Designing an antibody against ribosomal protein uL18

The target is large ribosomal subunit protein uL18 from Desulforamulus reducens: MLTKPDRKAIRAKRRRRVRNKILGTAARPRLNVFRSLNNMYAQLIDDETGVTVVAASTLSPELKETFKNGGNVEAAKAVGDLVGKLALEKGIKEVVFDRAGYLYHGRVKALAEAAREAGLDF

The starting antibody Fv, numbered sequentially along each chain (H: heavy, L: light, target residues unprefixed), is: VH: EVQLLESGGGLVQPGGSLRLSCAASGFIFGFILESWVRQAPGKGLEWVSTIIVGFGASYDAESVKGRFTISRDNSKNTLYLQMNSLRAEDTAVYYCAKPPGGGGSLFSLAGFDPWGQGTLVTVSS VL: QSALTQPRSVSGSPGQSVTISCTGTRSLSDKDNAVSWYQQHPGKAPKVIIYDNTKRPSGVPDRFSGSKSGNTASLTISGLQAEDEADYYCSAGEGEIVLFGGGTKVTVL

Structure prediction before any mutation:
């Protein structure tokens, strides 16, 4: 796929950069995270069915009254802990975390490390 | 190979309602952000709304907040925009668009590929 | 009105280069805030030509390049061709909303 000008990059009306390189399964779902200015989100996805198996965010009932602004490292840590605990309740321990093209610092790092500390293996 | 097709546009009176649909084919699931973007005749692009699939969370442009509701039916792989209390300034071609898929970068909310071909909404007496 | 400012138009002769600026607020200087660029021919849907500041989708010629420095992003079209005549929009997130620039008409002389 990638004899492209390197920055790795990329495909057309066929889907190049927008192409998913990491695939989750029911047994080993894909951990996706994203952030907005005021919130942090994590989900475990079975890419074979398109189903979100577990979801946690700063808007989850468990967290929304704790953080008036969910756009910080402490809130991200809480989301990681929550998504990890919810995954274990469903018998999910192994996940795949997509790091390609990804800045692993700040809130994203805090979330991932908390999920690992909660018991997820990745 | 992903294709998006908008429908539901038409002529409506001010104060009326329409529901737009966006059917997707060939779509691969991932961390899914799905959006509506509009363009008034002869004007530029304006972001309308984005849903975060799987969370029931959405973000709306201030110009439509409280009047438009984005939603999704995962079983039909279809994105919706319920438009209420329509005004003349809502006249536009409405596109559905998907940001780049995959995990990692959450800051690509503005990176839209693919786009549908658009559906025209005309709000006029 | 747009929080992302673009020139209204630019022009160049075939084979030359043109550069379109997109100047935003302080949030655009955030390294995590990605800029994308869209080309739109008349009567057509927009097409992404640059995403994540500098990346080209497959099928977009390498004569299109993007950059971002401070609160300004730039799209450069080198080796200008007749089919590059179109409207071009920058876009970026700000907080929990998405902004588009007002658009730049590129004319090939």
């Amino acid at each position: 796929m990638l004899t492209k000008p390197d920055r790795k990059a990329i495909r057309a009306k066929r889907r190049r950069r927008v192409r998913n390189k990491i695939l989750g399964t029911a047994a080993r779902p894909r951990l996706n995270v994203f952030r907005s200015l005021n919130n942090m989100y994590a989900q475990l996805i079975d890419d074979e069915t398109g189903v979100t198996v577990v979801a946690a965010s700063t808007l989850s009932p468990e967290l929304k009254e704790t953080f008036k602004n969910g756009g910080n490292v402490e809130a991200a840590k809480a989301v990681g802990d929550l998504v990890g605990k919810l995954a274990l309740e469903k018998g999910i321990k192994e996940v795949v975390f997509d790091r390609a093209g990804y800045l692993y610092h700040g809130r994203v790092k805090a979330l991932a490390e908390a999920a690992r500390e909660a018991g997820l293996d990745f | 190979e992903v294709q998006l097709l908008e429908s539901g546009g038409g002529l409506v009176q001010p104060g009326g309602s329409l529901r737009l649909s966006c059917a997707a084919s060939g779509f691969i699931f991932g961390f899914i952000l799905e959006s509506w973007v509009r363009q008034a005749p002869g004007k530029g692009l304006e972001w309308v709304s984005t849903i975060i699939v799987g969370f029931g969370a959405s973000y709306d442009a201030e110009s439509v907040k409280g009047r438009f509701t984005i939603s999704r039916d995962n079983s039909k792989n279809t994105l919706y925009l319920q438009m209420n209390s329509l005004r003349a300034e809502d006249t536009a071609v409405y596109y559905c668009a998907k940001p780049p898929g995959g995990g990692g970068s959450l800051f690509s909310l503005a990176g839209f590929d693919p786009w549908g071909q658009g559906t025209l909404v005309t709000v006029s007496s | 009105q747009s929080a992302l400012t673009q020139p209204r138009s630019v022009s160049g002769s075939p084979g030359q280069s043109v550069t379109i600026s997109c100047t935003g607020t302080r949030s655009l200087s955030d390294k995590d805030n990605a800029v994308s660029w869209y080309q739109q021919h008349p009567g057509k849907a927009p097409k992404v030509i640059i995403y994540d500041n500098t990346k080209r989708p497959s099928g977009v010629p390498d004569r299109f390049s993007g950059s971002k420095s401070g609160n300004t992003a730039s799209l450069t079209i080198s080796g200008l061709q007749a089919e590059d005549e179109a409207d071009y929009y920058c876009s970026a997130g700000e907080g929990e909303i998405v902004l588009f620039g007002g658009g730049t008409k590129v004319t090939v002389l």

Every structure and binding outcome here is a computed prediction, with no assay behind it.

1. Is changing F to V at position H:31 and G to E at H:104 harmful or helpful? H:F31 grazes F34 and Q43, while H:G104 brushes V33 and Y102. Neither, the prediction suggests, so the starting design remains the template. The antibody repositions, with H:V31 making no lasting contact and H:E104 forming a backbone hydrogen bond with Y102. The small gain and loss may cancel.

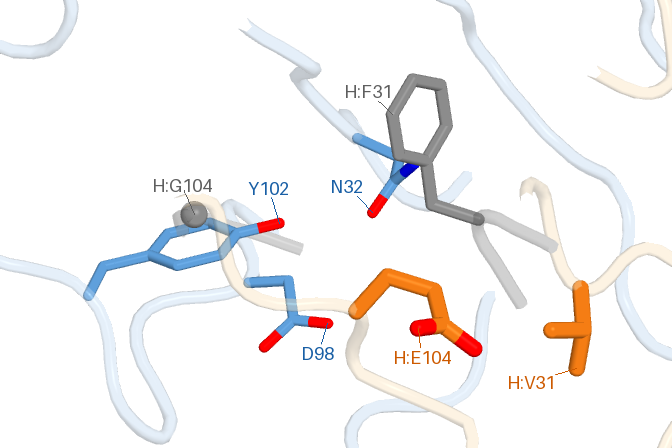
The H:31 and H:104 mutations near N32, D98 and Y102, with the old binder laid onto the new pose (old side chains gray, new ones orange, target blue). Only one of the repeated predictions is pictured each time, with dashes for its possible hydrogen bonds; a bond that most other predictions lack is treated as absent in the text.

2. Would I to R at position H:32, G to L at H:101, P to A at L:57 and S to F at L:58 be worth keeping? Only H:I32 reaches the target, lightly, at Q43. No, predicted binding declines, and the template stays. The model cannot place this antibody reliably, so no contacts are available to explain why.

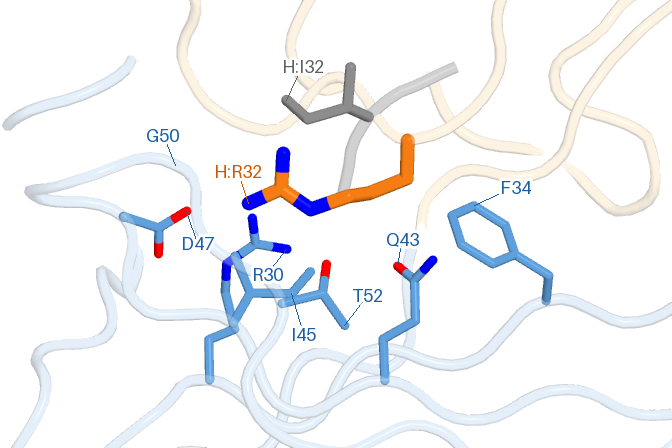
I to R at H:32, with target residues including F34, Q43 and I45.

3. Consider F to E at position H:29, G to N at H:54, G to P at H:103 and F to P at H:107. H:F107 rests against R35; the others only skim the target, H:F29 and H:G103 near R30, and H:G54 at A55. Does the set raise, lower or preserve binding? It raises predicted binding and becomes the template. In a rearranged complex, H:E29 forms a salt bridge with R19 and H:N54 hydrogen-bonds to T52. H:P103 nestles against I22, L23 and R30, H:P107 meets F34 and A100, and the H:G104 backbone bonds to D98. The prolines may stiffen the glycine-rich CDR-H3 loop while supplying nonpolar surface, though no single mutation can claim the gain.

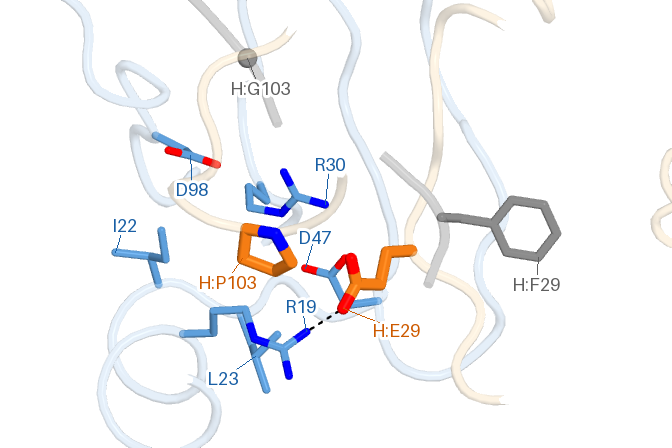
The H:29 and H:103 mutations near R19, I22, L23 and R30, with the old binder laid onto the new pose.

4. Would ordering G to A at position H:30, I to F at H:32, I to L at H:52 and L to G at H:106 give me a better binder? H:G30 grazes Q43 and I45, H:I32 contacts F34, and H:I52 contacts Y41. H:L106 lies against Y102 and A100, bonding to the latter's backbone. Yes, a better one by prediction, and all four carry forward. H:A30 sits against I45 and bonds backbone to backbone with G50, H:F32 spans F34 and Y41, and H:L52 keeps Y41. Fuller coverage of these exposed strand residues plausibly outweighs the loosened grip at H:106 and a lost bond from L:E96 to N38.

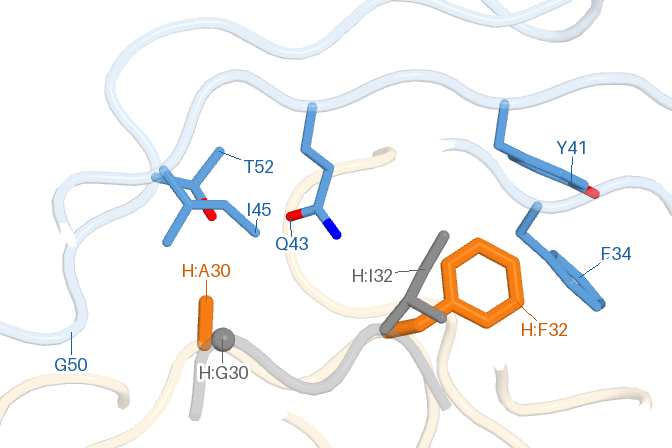
The H:30 and H:32 mutations beside F34, Y41, I45 and G50.

5. Does changing G to T at position H:102 and G to N at L:95 hurt or help? The heavy-chain glycine brushes R30 and D98, and the light-chain one skims S36, L37 and N38. Neither, going by the prediction, so the template is unchanged. H:T102 has no stable partner, while L:N95 hydrogen-bonds to N38. A bond on an exposed loop may gain little over bonding to water.

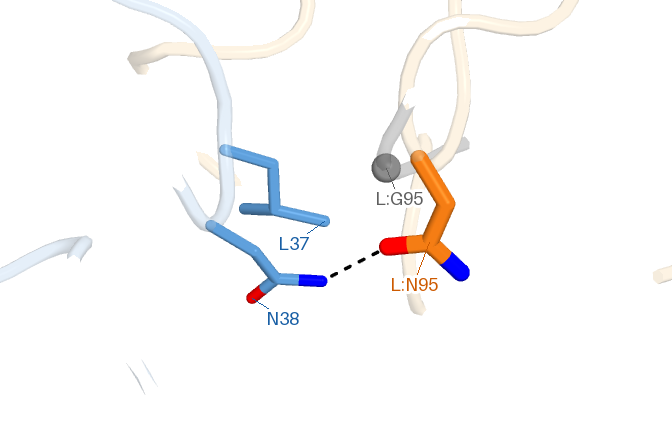
G to N at L:95, next to L37 and N38.

6. Are F to L at position H:55, P to T at H:103, G to T at H:106 and D to A at L:32 worth adopting? H:F55 covers Y41 through Q43 and A55 through S57, and H:P103 contacts I22, L23, R30 and D47. H:G106 grazes A100, and L:D32 forms salt bridges with R35 and R107. No, computed binding declines, and we keep the template. H:T106 picks up Y102, but H:L55 covers less, H:T103 loses L23 and D47, and L:A32 cannot form salt bridges. Reduced packing and lost charge pairing probably both contribute.

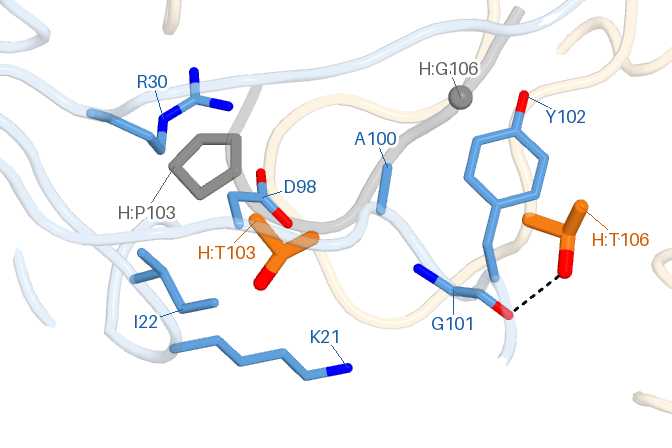
The H:103 and H:106 mutations, with target residues including I22, R30 and Y102.

7. Take I to T at position H:28, F to L at H:55, L to Y at H:109 and D to E at L:32. H:I28 skims T49 and G50, H:F55 lies across the strands, H:L109 has no regular partner, and L:D32 pairs with R35 and R107. Where does binding go? Sharply down in the prediction, so this round is discarded. H:T28 only brushes D47, H:Y109 finds nothing, H:L55 keeps just Y41 and A55, and L:E32 holds R35 but loses R107. Leucine seems a poor substitute for a flat ring, and the acid's length may matter alongside its charge.

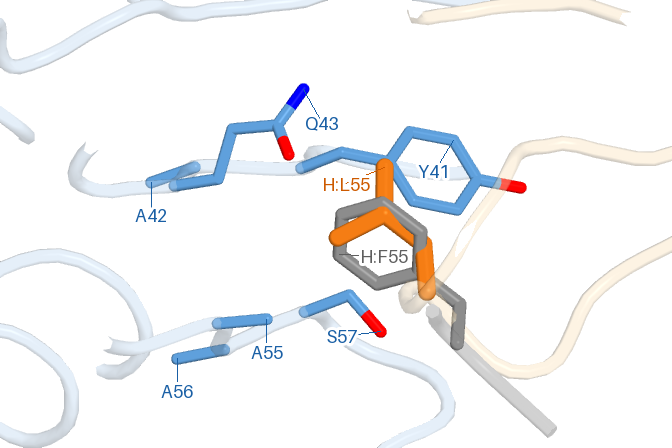
F to L at H:55, over Y41 to Q43 and A55 to S57.

8. Would I get a better binder with G to A at position H:104 and S to R at H:105? The glycine backbone bonds to D98, and the serine lightly meets N32 and A100. No, a predicted weaker one, which leaves the template in place. The antibody moves, H:A104 trades the D98 bond for contact with V18, and H:R105 merely grazes A100. This template's loop may depend on glycine's flexibility, or the added positive charge may suit an arginine-rich target poorly.

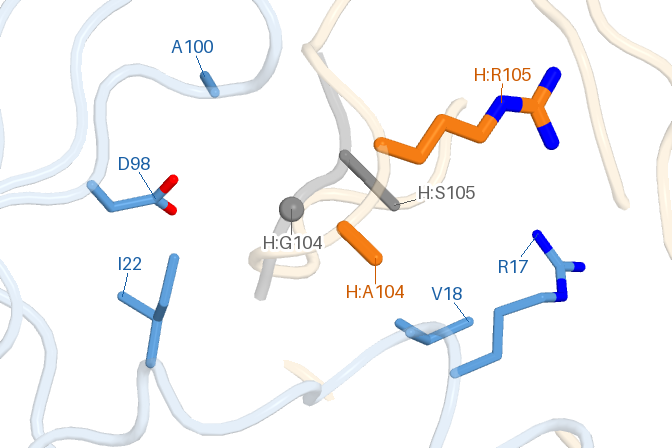
The H:104 and H:105 mutations near V18, D98 and A100.

9. Is it harmful or helpful to change A to T at position H:30, G to L at H:104, S to F at H:108 and D to Q at L:32? H:A30 holds I45 and G50, H:G104 bonds to D98, H:S108 brushes F34, and L:D32 pairs with R35 and R107. Harmful, according to the model, so none is kept. As the antibody resettles, H:T30 holds G50 without I45, H:L104 loses steady contact, and H:F108 still only brushes F34. L:Q32 offers R35 a hydrogen bond in place of a salt bridge. Both CDR-H3 prolines also lose packing, suggesting that the whole loop is disturbed.

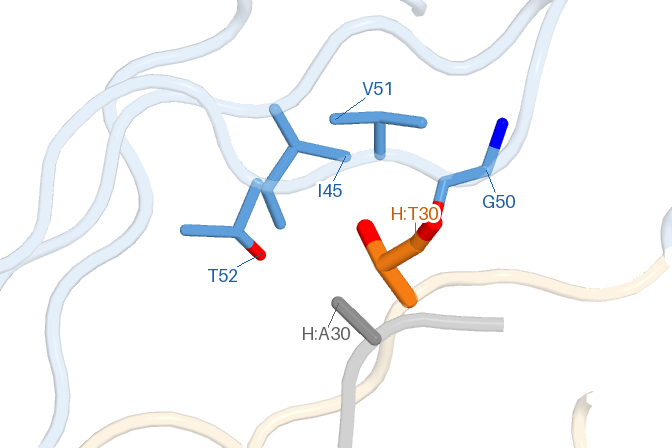
A to T at H:30, beside I45 and G50 to T52.

10. Should we adopt A to D at position H:30, S to P at H:108 and L to K at H:109? H:A30 sits against I45 and G50, H:S108 grazes F34, and H:L109 has no consistent contact. No, predicted binding falls steeply, and the template stands. No dependable arrangement emerges, so any explanation is tentative: a charge beside nonpolar I45 could be costly, as could another proline in CDR-H3.

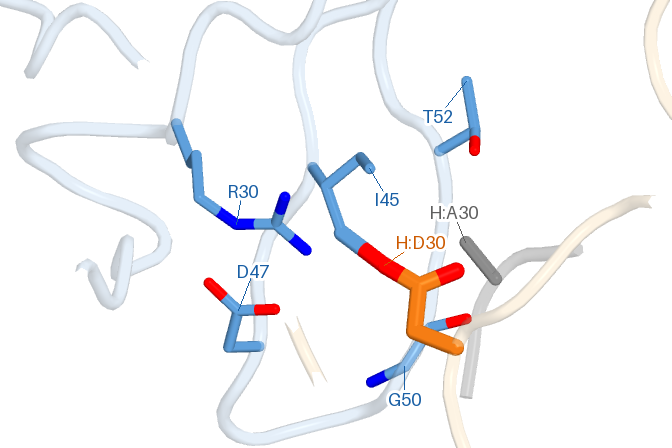
A to D at H:30, with target residues including I45, D47 and G50.

11. Consider L to K at position H:52, Y to M at H:59, S to L at H:108 and D to E at L:30. H:L52 leans on Y41, while the others lightly touch the target's L59, F34 and L37, respectively. Is binding raised, lowered or preserved? Greatly lowered, the model predicts, and the set is dropped. H:K52 still reaches Y41, and the other faint contacts disappear. Such modest changes do not explain the size of the fall, although partly burying lysine's charge might contribute.

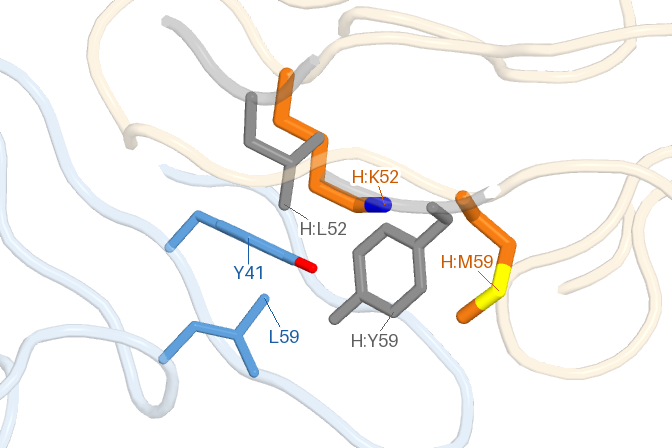
The H:52 and H:59 mutations near the target's Y41 and L59.

12. Would ordering A to T at position H:30, P to T at H:103 and P to L at H:107 improve on the template? H:A30 contacts I45 and G50, H:P103 sits among I22, L23, R30 and D47, and H:P107 rests on F34. No, it is expected to bind worse, so we pass. H:T30 keeps its neighbors, but the antibody slides, taking H:T103 to N20 and H:L107 to R35 and breaking the H:G104 bond to D98. New contacts with K13, R14 and R16 evidently fail to compensate. The prolines may help hold the loop in position.

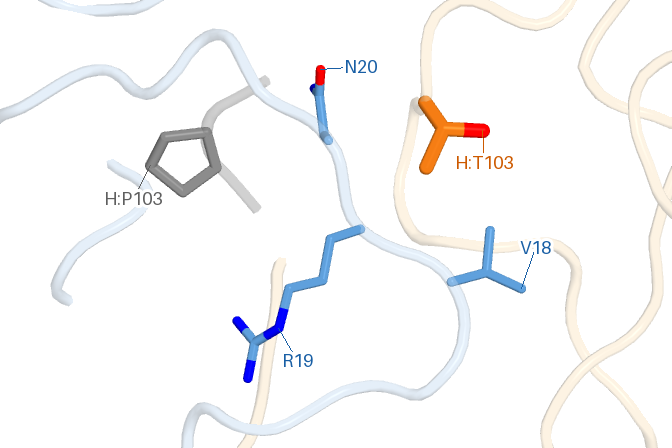
P to T at H:103 near V18, R19 and N20, with the old binder laid onto the new pose.

13. Do G to T at position H:101, A to F at L:34 and G to S at L:93 harm or help? None of the original residues keeps regular contact with the target. They help predicted binding, giving a new template. H:T101 makes a backbone hydrogen bond with R30, while L:F34 grazes R35 and L:S93 grazes L37. The unchanged L:N33 now settles against L37 too. Several small additions may be adding up.

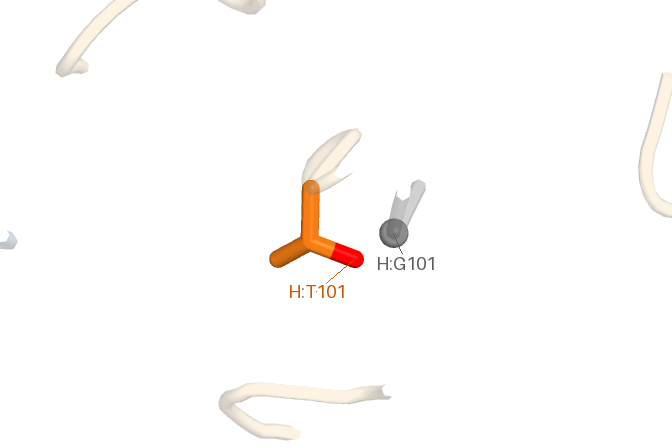
G to T at H:101, with no target residue close enough to draw.

14. Would F to E at position H:32, F to W at H:55, G to W at H:102 and D to I at L:32 be worth keeping? Both phenylalanines lie on the strands around Y41, H:G102 skims R30 and D98, and L:D32 pairs with R35 and R107. No, computed binding declines heavily, and the template stays. The model finds no convincing placement. Removing an aromatic ring and an acidic anchor while adding bulky tryptophans offers several possible causes, which this round cannot separate.

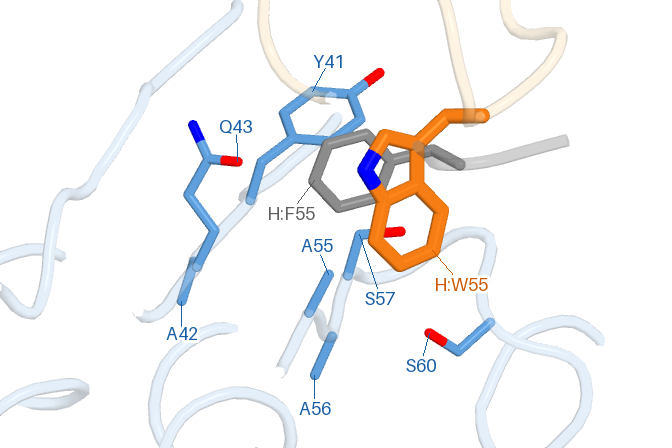
F to W at H:55, with target residues including Y41, Q43 and A55 to S57.

15. Consider T to Y at position H:101 and E to H at L:94. H:T101 has its backbone bond with R30, and L:E94 brushes L37. Does the pair raise, lower or preserve binding? It raises predicted binding, and both are kept. H:Y101 lies against N32, Q43 and I45 and hydrogen-bonds to N32 and Q43, while L:H94 has no stable contact. H:I28 gains a backbone bond with G50, though L:N33 lets go of L37. Tyrosine's ring and hydroxyl suit this mixed polar and nonpolar patch, making it the likelier contributor, though it is not tested alone.

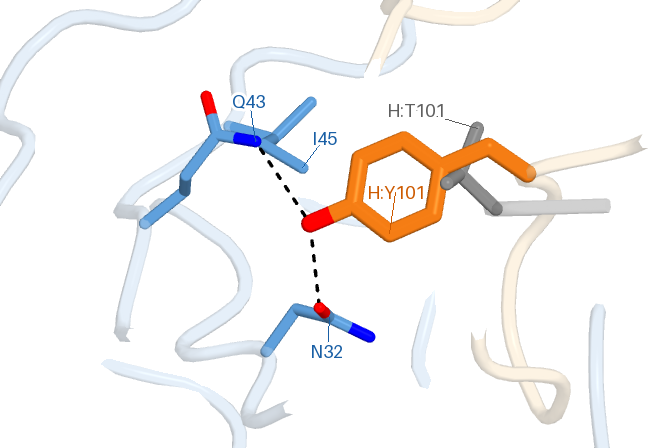
T to Y at H:101, beside N32, Q43 and I45.

The best design combines rounds 3, 4, 13 and 15, and is confidently modelled with far better predicted binding than the start: VH: EVQLLESGGGLVQPGGSLRLSCAASGFIEAFFLESWVRQAPGKGLEWVSTILVNFGASYDAESVKGRFTISRDNSKNTLYLQMNSLRAEDTAVYYCAKPPYGPGSGPSLAGFDPWGQGTLVTVSS VL: QSALTQPRSVSGSPGQSVTISCTGTRSLSDKDNFVSWYQQHPGKAPKVIIYDNTKRPSGVPDRFSGSKSGNTASLTISGLQAEDEADYYCSASHGEIVLFGGGTKVTVL

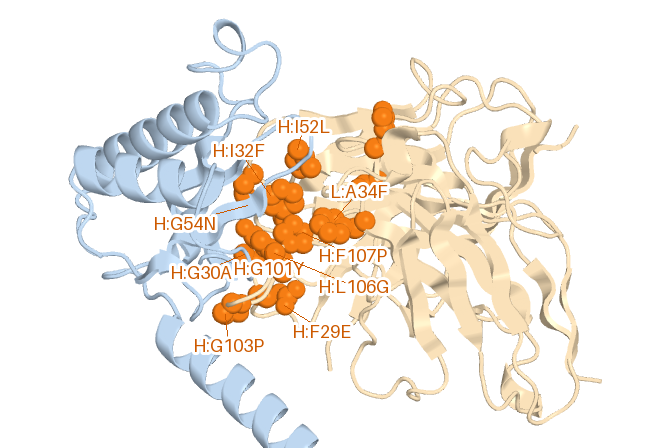
The final complex, with the target pale blue, the binder pale orange and side chains that differ from the start as orange spheres.

On this target, the predictions favor covering the exposed strands with aromatic rings: H:F32 on F34 and Y41, H:F55 from Y41 across to S57, and H:Y101 at N32, Q43 and I45. Nonpolar H:A30 and H:L52 fill in against I45 and Y41. In CDR-H3, they favor proline at H:103 against I22, L23 and R30, proline at H:107 against F34, and glycine at H:104 bonding to D98. Polar partners complete the interface: L:D32 for R35 and R107, H:N54 for Q43 and T52, and L:E96 for S36, N39 and Y41.

The predictions argue against charges at H:30, H:32 or H:52, against replacing H:F55, L:D32 or the prolines, and against enlarging H:104 once those prolines are present. Because every round changes several residues, these preferences are inferred from combinations.